# Substitutions in a minibinder against a TIGR02391 family protein

The target was a TIGR02391 family protein from Actinomycetes.

Target sequence: MPLPPLIRRHGTQTVTVISSSSGTDSRADYESVVLNDSGIEKAYFGTETPVYEGDRIEFPDPRGGKFHYLVTRIIVNHLPGGPFADLAYTEARLDKKDLPRVAPIRRLTLENLHPRVIDSAGKLFADGHFSRAVNEAFVSIDVRVRGLLGSENSGTKLMDEAFGGKDAKVSVARHEGRSGIDEQAGFHALFRGAMLGVRNPGSHELASEQDPQEALEYLALASLLHRRLDSI

Starting binder sequence: QSASERLLDVLAPRTDRLAGVPDDQIDRAAQQVVREVAEQLRDSDPYAVLQDARTFDELSRYVAVRIRVAKARQ

Predicted starting complex, target first:
């Protein structure tokens, strides 16, 4: 997993990458080159080095202790490919600020949403059909829940059958006890409200939401609901 | 000798001369080096690909990184 020859041959250093992308902290040492480029701290790695946005990097401070940086951006240079593939490298941009340890944070963009939202709404959104895109994303939730239950119901009746009351057929709670009861009730209300208030195939009132930012926020809600369903 | 090793042998003398380039000129200098090398090697397989705009841009970024590493070592 080496750095490219021109970068590696001028000396490298070992840095510790601290990652929580798996849900627990892990530490591993990798070969790197660290430099300051016009006020921006950067670290270079081979492309197979598992370093991601939100990771932290440590290396010894000559005055004692360690330097700590947050990885704020990853840029991969893949080319030239083919016979030149060994020239590829990863650039990590670093921030000196001592930030809390977090999982990698991604921008809210279409390509970062749940696959079922991308599949149902992605082309419509990209083509500027924002109201339709939102509707199709929430239809995809209704279809998925119906498939889980094998039900003939749809809409709010389906969400009540799936998640509601003592007779709920599907648990979406991740916690035990009182917290789990509250989670189930809360998500039942979210699923139900989404079918009632957002999914509305004949409504021209949703056409007034031609703001792509607002449409993306609705798609993110649909994405969150799909991700909650993934853990069943 | 691999194709990338041969490419680097041609690049190295040109990039070594650029360690003193001002910070705001590094990217332009990197592009000029790659342009010269792409022209020198244009008739050799597999180096005809260096005429491709995407390959040119990505190799130019690589050369710019190399110049920045050399400056930092100074």
């Amino acid at each position: 997993m080496p750095l490219p020859p021109l970068i590696r041959r001028h000396g490298t250093q070992t840095v510790t990458v601290i990652s929580s992308s798996s849900g627990t902290d892990s530490r591993a040492d990798y070969e790197s080159v660290v430099l300051n480029d016009s006020g921006i701290e950067k670290a270079y790695f081979g492309t197979e080095t598992p370093v991601y946005e939100g990771d932290r990097i440590e290396f010894p401070d000559p005055r004692g202790g360690k330097f700590h940086y947050l990885v704020t951006r990853i840029i991969v240079n893949h080319l030239p490919g083919g016979p030149f593939a060994d020239l590829a490298y990863t650039e990590a941009r670093l921030d000196k600020k001592d930030l809390p340890r977090v999982a990698p944070i991604r921008r809210l963009t279409l390509e970062n949403l749940h696959p079922r939202v991308i599949d149902s709404a992605g082309k419509l959104f990209a083509d500027g059909h924002f109201s339709r895109a939102v509707n199709e994303a929430f239809v995809s939730i209704d279809v998925r829940v119906r498939g889980l239950l094998g039900s003939e119901n749809s809409g709010t009746k389906l969400m009540d059958e799936a998640f509601g009351g003592k007779d709920a057929k599907v648990s979406v709670a991740r916690h035990e006890g009182r917290s789990g009861i509250d989670e189930q009730a809360g998500f039942h209300a979210l699923f139900r409200g989404a079918m009632l208030g957002v999914r509305n195939p004949g409504s021209h009132e949703l056409a007034s939401e031609q703001d792509p930012q607002e449409a993306l926020e609705y798609l993110a809600l649909a994405s969150l609901l799909h991700r909650r369903l993934d853990s069943i | 000798q691999s194709a990338s090793e041969r490419l680097l042998d041609v690049l190295a003398p040109r990039t070594d001369r650029l360690a003193g380039v001002p910070d705001d000129q590094i990217d332009r200098a990197a592009q000029q080096v790659v342009r010269e090398v792409a022209e020198q090697l244009r008739d050799s397989d597999p180096y005809a690909v260096l005429q491709d705009a995407r390959t040119f841009d990505e190799l130019s970024r690589y050369v710019a990184v190399r110049i920045r590493v050399a400056k930092a070592r100074q």

All structures and binding outcomes described here were computed, and none was measured.

## S4L and P46M

The modeled complex suggested that S4L with P46M left binding about the same as in the starting design, and neither was kept. In binder helix 1, Leu4 still touched target Leu87 but lacked the serine's hydrogen bond to target Asp86. In the binder's loop, Met46 met target Pro83 and Phe84, as the proline had.

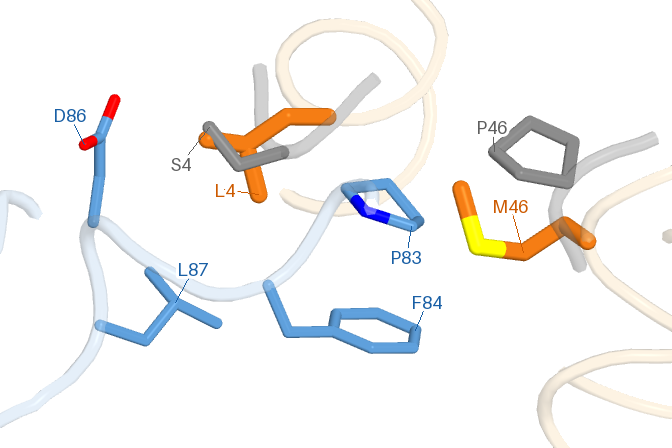
S4L and P46M beside target Pro83, Phe84, Asp86 and Leu87, with old side chains gray, new ones orange and target residues blue. Only one of the repeated predictions is pictured each time, with dashes for its possible hydrogen bonds; a bond that most other predictions lack is treated as absent in the text.

## R68T

With R68T, the binder ended up with weaker predicted binding, so Arg68 stayed. This helix 4 arginine formed a salt bridge with target Asp37, whereas the short, neutral threonine only grazed target Leu35. Loss of the charge pair was the likely cause.

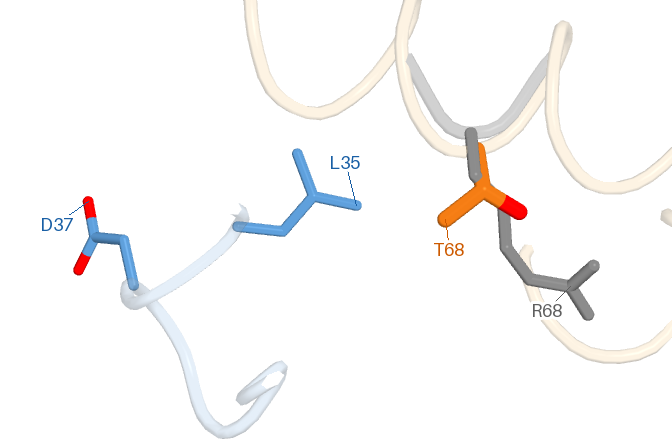
R68T with target Leu35 and Asp37.

## L8E and D23T

The L8E and D23T variant was predicted to bind better and became the best design so far. In binder helix 1, Glu8 lay against target Pro5, Leu6 and Leu87, just as leucine had. In helix 2, binder residue 23 only brushed target Ser38 before and after. The contacts did not explain the gain or single out either substitution.

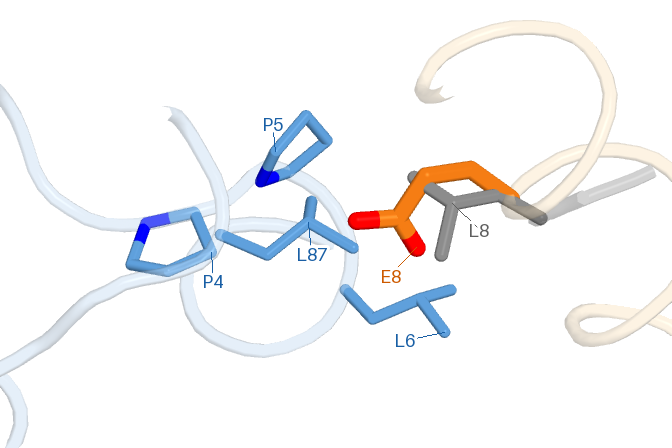
L8E with target Pro4, Pro5, Leu6 and Leu87.

## L7F

Against the best design so far, L7F was predicted to leave binding essentially unchanged and was not adopted. The larger helix 1 side chain retained target Phe84 and also reached target Leu87, while binder Leu50 and Thr55 came against target Phe84. The extra hydrophobic contact brought no evident benefit.

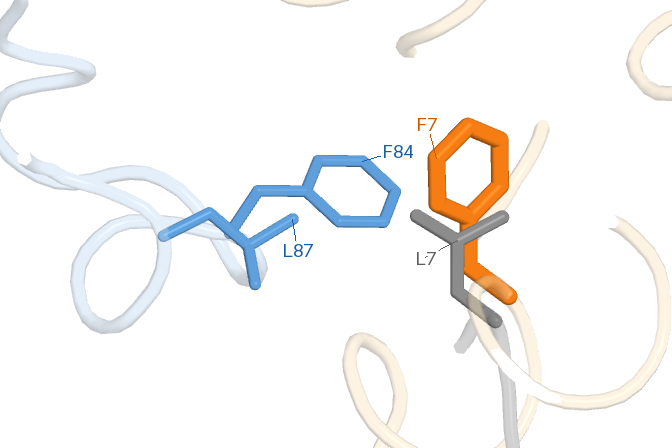
L7F with target Phe84 and Leu87.

## Y47L and V65I

Modeling suggested that Y47L with V65I loosened binding, and both were dropped. Binder Leu47 in helix 3 still met target Phe84, and binder Ile65 in helix 4 still met target Ile7, Tyr44 and Tyr89. However, binder Val69 lost target Val33 and Leu35. The larger isoleucine may have lifted the next helical turn away, although its effect was not isolated.

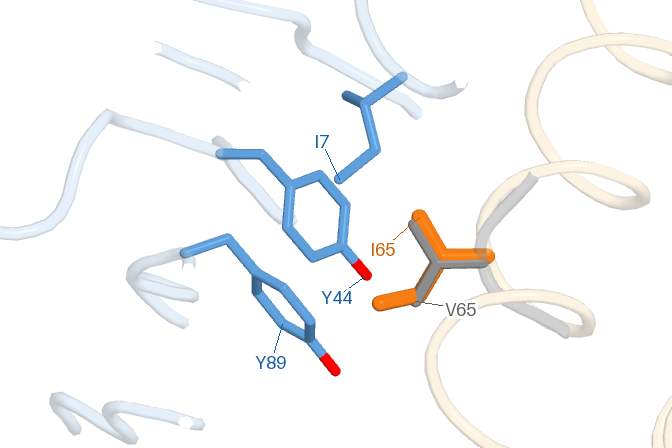
V65I with target Ile7, Tyr44 and Tyr89.

## L7H and T55S

With L7H and T55S, predicted binding ended up far worse, and the pair was discarded. Binder Leu7 had rested on target Phe84, and binder Thr55, in helix 4, on target Pro80. The variant could not be placed reliably on the target, so its contacts were unknown. Both substitutions reduced hydrophobic character, which may have suited this nonpolar stretch of target loop poorly.

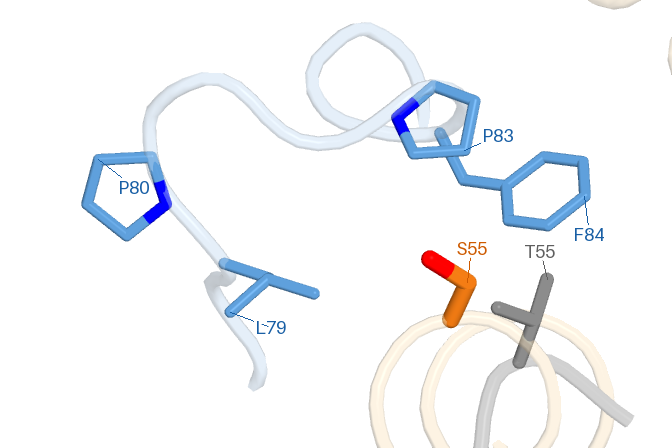
T55S with target Leu79, Pro80, Pro83 and Phe84.

## A3L

The A3L variant was predicted to bind about as well and was not retained. In binder helix 1, Ala3 had skimmed target Pro83 and Phe84, while the longer leucine settled against that proline. Binder Ser4 gained a hydrogen bond to the target Pro83 backbone, but binder Pro46 lost contact with that residue, possibly offsetting the gains.

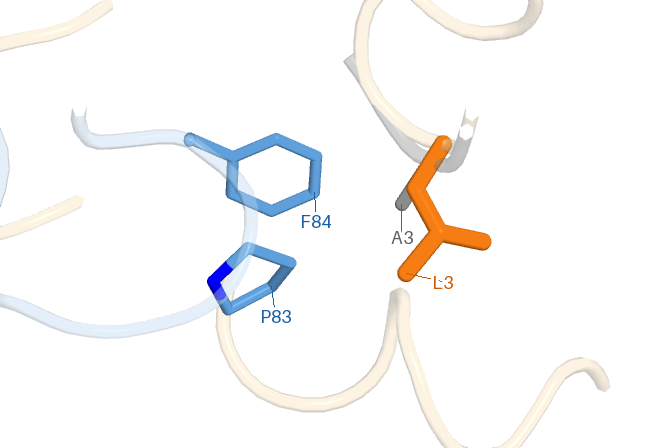
A3L with target Pro83 and Phe84.

## A12R and E58Q

Against the best design so far, A12R with E58Q was predicted to give a poorer binder and was rejected. In helix 1, binder Ala12 had lightly touched target Leu6 and Arg9, whereas arginine found no stable partner. In helix 4, binder Gln58 traded the glutamate's contacts with target Leu79 and Pro80 for backbone-mediated hydrogen bonds with target Asn77 and Phe84. The whole binder shifted, separating its Ser4 from target Asp86 and Leu87 and its Leu7 from target Phe84, which may explain the decline.

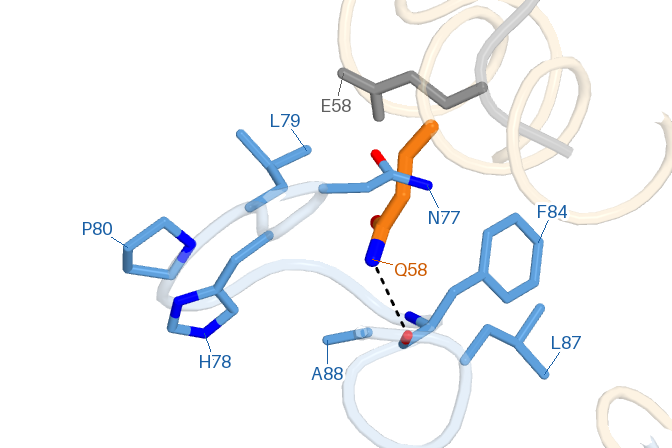
E58Q with target Asn77, His78, Leu79, Pro80, Phe84, Leu87 and Ala88.

## V49A

The modeled complex suggested that V49A made little difference to binding, and valine was kept. The shorter helix 3 side chain scarcely reached target Phe84, on which valine had rested. Binder Leu50 gained contact with that ring and may have compensated.

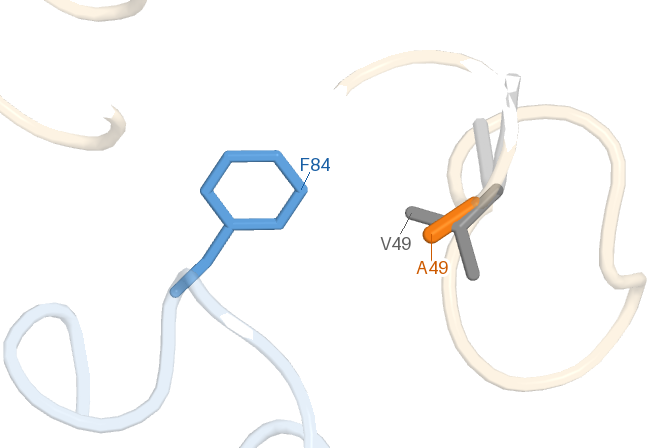
V49A with target Phe84.

## L7M and R73L

With L7M and R73L, the binder ended up binding worse in the prediction, and neither was carried forward. Binder Met7 still touched target Phe84, and binder Leu73, at the end of helix 4, touched target His10 as arginine had. These unchanged partners left the loss unexplained.

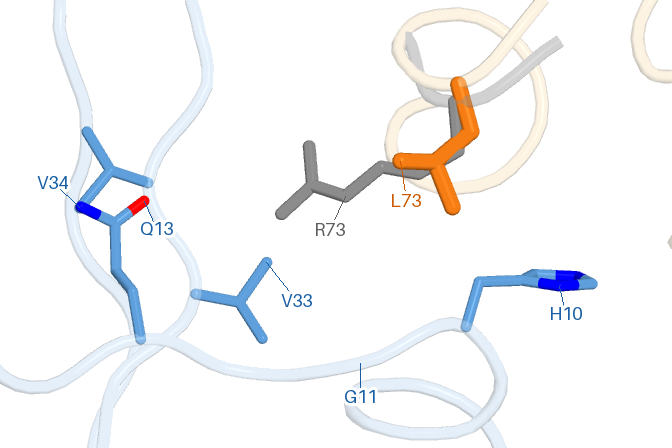
R73L with target His10, Gly11, Gln13, Val33 and Val34.

## E8W

The E8W variant was predicted to bind worse and was set aside. Binder Glu8 had contacted target Pro5, Leu6 and Leu87, but tryptophan retained only Leu6. Its large, rigid ring probably fitted poorly where these two target segments met.

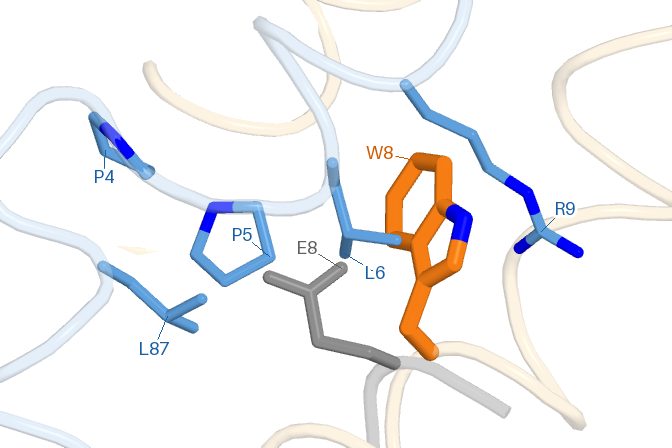
E8W with target Pro4, Pro5, Leu6, Arg9 and Leu87.

## S4F

Against the best design so far, S4F was predicted to yield a poorer binder, so serine stayed. Binder Phe4 touched target Pro5, Asp86 and Leu87 without the serine's hydrogen bond to Asp86, and binder Glu8 lost target Leu87. Because the variant containing S4L had lost the same bond without a penalty, aromatic bulk seemed the likelier cause.

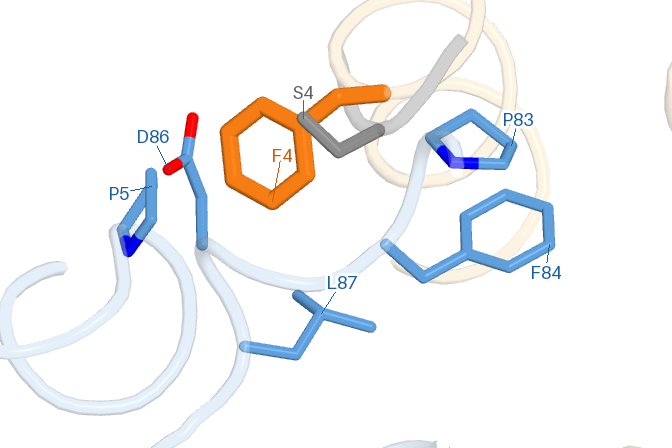
S4F with target Pro5, Pro83, Phe84, Asp86 and Leu87.

## S4W and V65F

Modeling suggested that S4W with V65F loosened binding, and both were discarded. Binder Trp4 met target Leu6, Phe84 and Leu87 but lost the bond to Asp86. Binder Phe65 kept target Ile7 and Tyr44 while exchanging Tyr89 for His10 and Leu35. The binder moved, perhaps to accommodate the larger rings, and its Glu8 left target Pro5, Leu6 and Leu87.

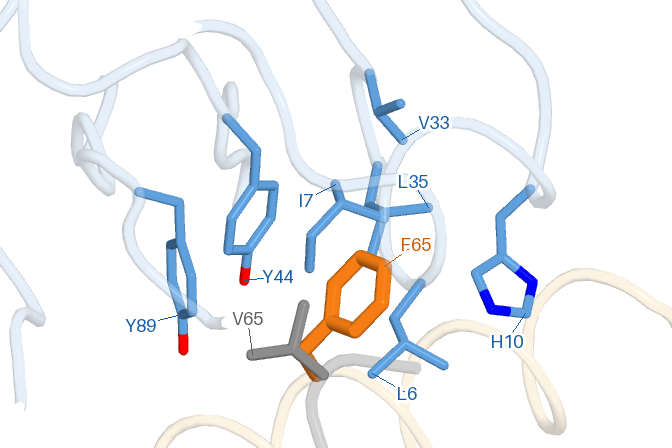
V65F with target Leu6, Ile7, His10, Val33, Leu35, Tyr44 and Tyr89.

## E8N

With E8N, the binder ended up with better predicted binding and became the best design so far. Binder Asn8 kept target Pro5 and Leu6 but no longer reached Leu87, so added contact did not explain the gain. Taken with leucine, glutamate and tryptophan, the result suggested a preference for a compact polar side chain here.

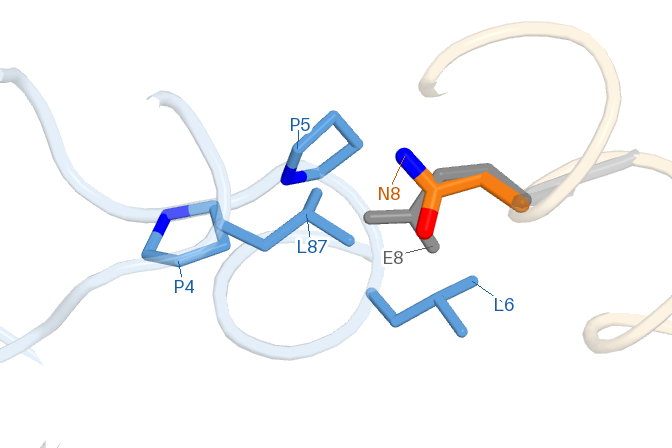
E8N with target Pro4, Pro5, Leu6 and Leu87.

## T23S and E58F

The T23S and E58F variant was predicted to bind far better, and both substitutions were carried forward. Binder Thr23 had only grazed target Asp37 and Ser38, whereas serine hydrogen-bonded to Ser38. Binder Glu58 had touched target Leu79 and bonded through its own backbone to target Asn77. Phenylalanine preserved that bond and nestled among target Asn77, His78, Leu79, Phe84, Leu87 and Ala88.

Binder Leu50, Thr55 and Leu59 also closed around target Phe84, with Thr55 leaving target Pro80. An aromatic ring plausibly suited this largely nonpolar loop better than a carboxylate, although neither substitution was tested alone.

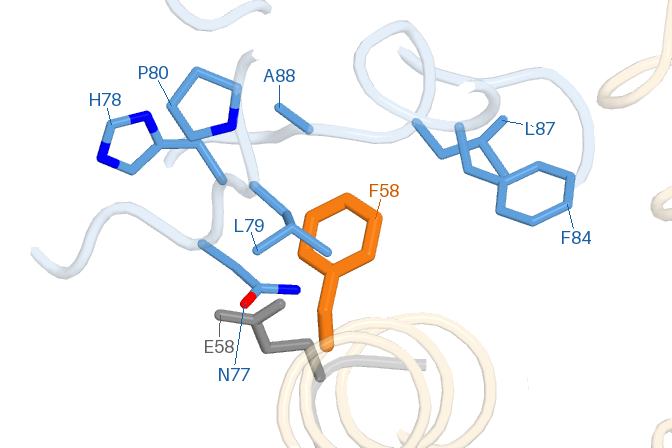
E58F with target Asn77, His78, Leu79, Pro80, Phe84, Leu87 and Ala88.

## L59M and Y62H

Against the best design so far, L59M with Y62H was predicted to give a poorer binder and was dropped. In helix 4, binder Met59 kept target Phe84 and added Leu87. Binder His62 retained target Pro4, Ile7 and Leu87 but lost Leu6 and Tyr89, and its hydrogen bond moved from the backbone of target Leu6 to that of Leu87. The smaller ring may have spanned this patch less well.

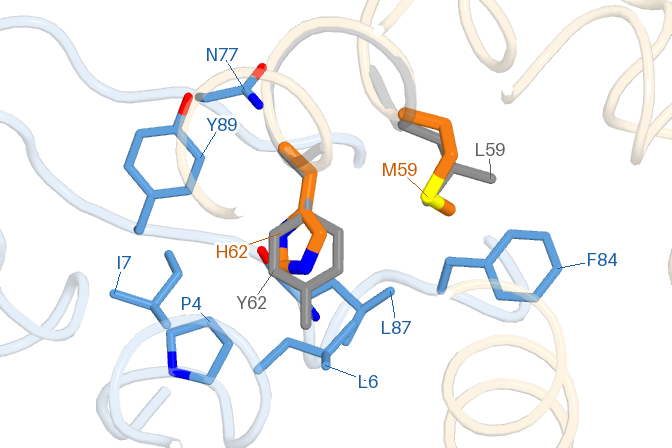
Y62H and L59M with target Pro4, Leu6, Ile7, Asn77, Phe84, Leu87 and Tyr89.

## S4F alongside Asn8, Ser23 and Phe58

The modeled complex suggested that S4F loosened binding in this background too, and it was again rejected. The ring touched target Pro5, Asp86 and Leu87 but could not form the serine's hydrogen bonds to target Asp86 and the Pro83 backbone. Binder Asn8 lost target Leu6, and binder Thr55 and Phe58 lost target Phe84, consistent with bulk disturbing nearby packing.

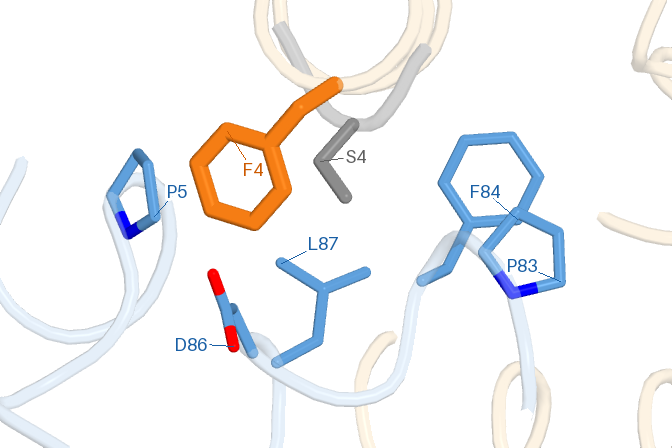
S4F with target Pro5, Pro83, Phe84, Asp86 and Leu87.

## V49L and R66S

With V49L and R66S, predicted binding ended up about as before, and neither was kept. Binder residue 49 switched from target Phe84 to Pro83. In helix 4, binder Ser66 still touched target Leu6 but lacked the arginine's hydrogen bonds to that residue's backbone and to target His10. Removing a positive charge near target Arg9 may have compensated, as may new hydrogen bonds from the binder's Ala12 backbone to target Arg9 and from binder Asp16 to target His10.

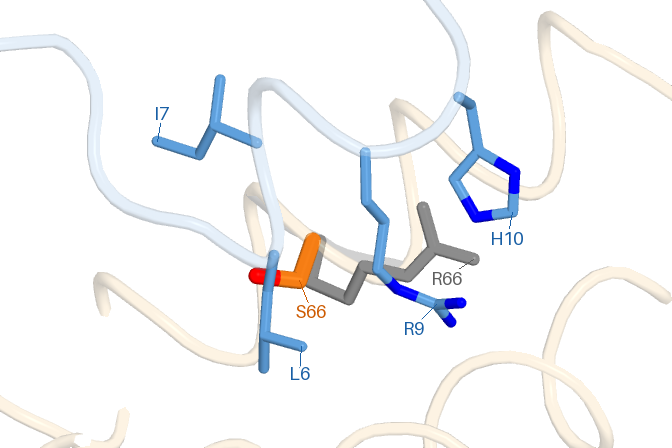
R66S with target Leu6, Ile7, Arg9 and His10.

## The design carrying L8N, D23S and E58F

The best design overall was the variant produced by T23S and E58F. It differed from the start by L8N, D23S and E58F and was predicted to bind far better, with a confidently modeled interface.

Final binder sequence: QSASERLNDVLAPRTDRLAGVPSDQIDRAAQQVVREVAEQLRDSDPYAVLQDARTFDFLSRYVAVRIRVAKARQ

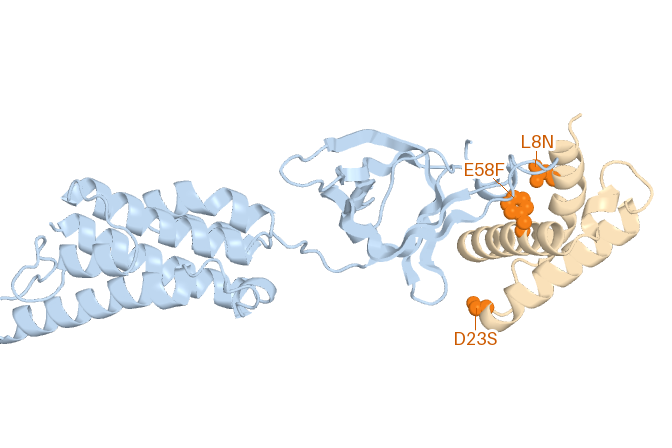
The whole final complex, with the target pale blue, the binder pale orange and the side chains that differ from the start as orange spheres.

## What the predictions favored

Binder helix 4 carried much of the interface. The predictions favored aromatic Phe58 in the target loop spanning Leu79 to Leu87, introduced together with a small hydrogen-bonding residue, binder Ser23, facing target Ser38. They also favored keeping binder Tyr62 across target Leu6, Ile7 and Tyr89, compact binder Val65 against target Tyr44, and positively charged binder Arg68 opposite target Asp37. Of these, only position 68 was tested alone.

In binder helix 1, the predictions favored small polar residues, Ser4 and Asn8. Target Phe84 was surrounded by largely hydrophobic binder side chains, including Leu7, Tyr47, Val49, Leu50 and Leu59. Binder positions 3, 46, 49 and 66 tolerated the substitutions tried, and position 7 accepted phenylalanine, all without predicted gain.

The predictions argued against bulky aromatics at binder positions 4 and 8 and against removing the salt bridge at 68. Less certainly, because the substitutions came in pairs, they disfavored enlarging binder residue 65, shrinking the ring at 62, and making positions 7 and 55 more polar.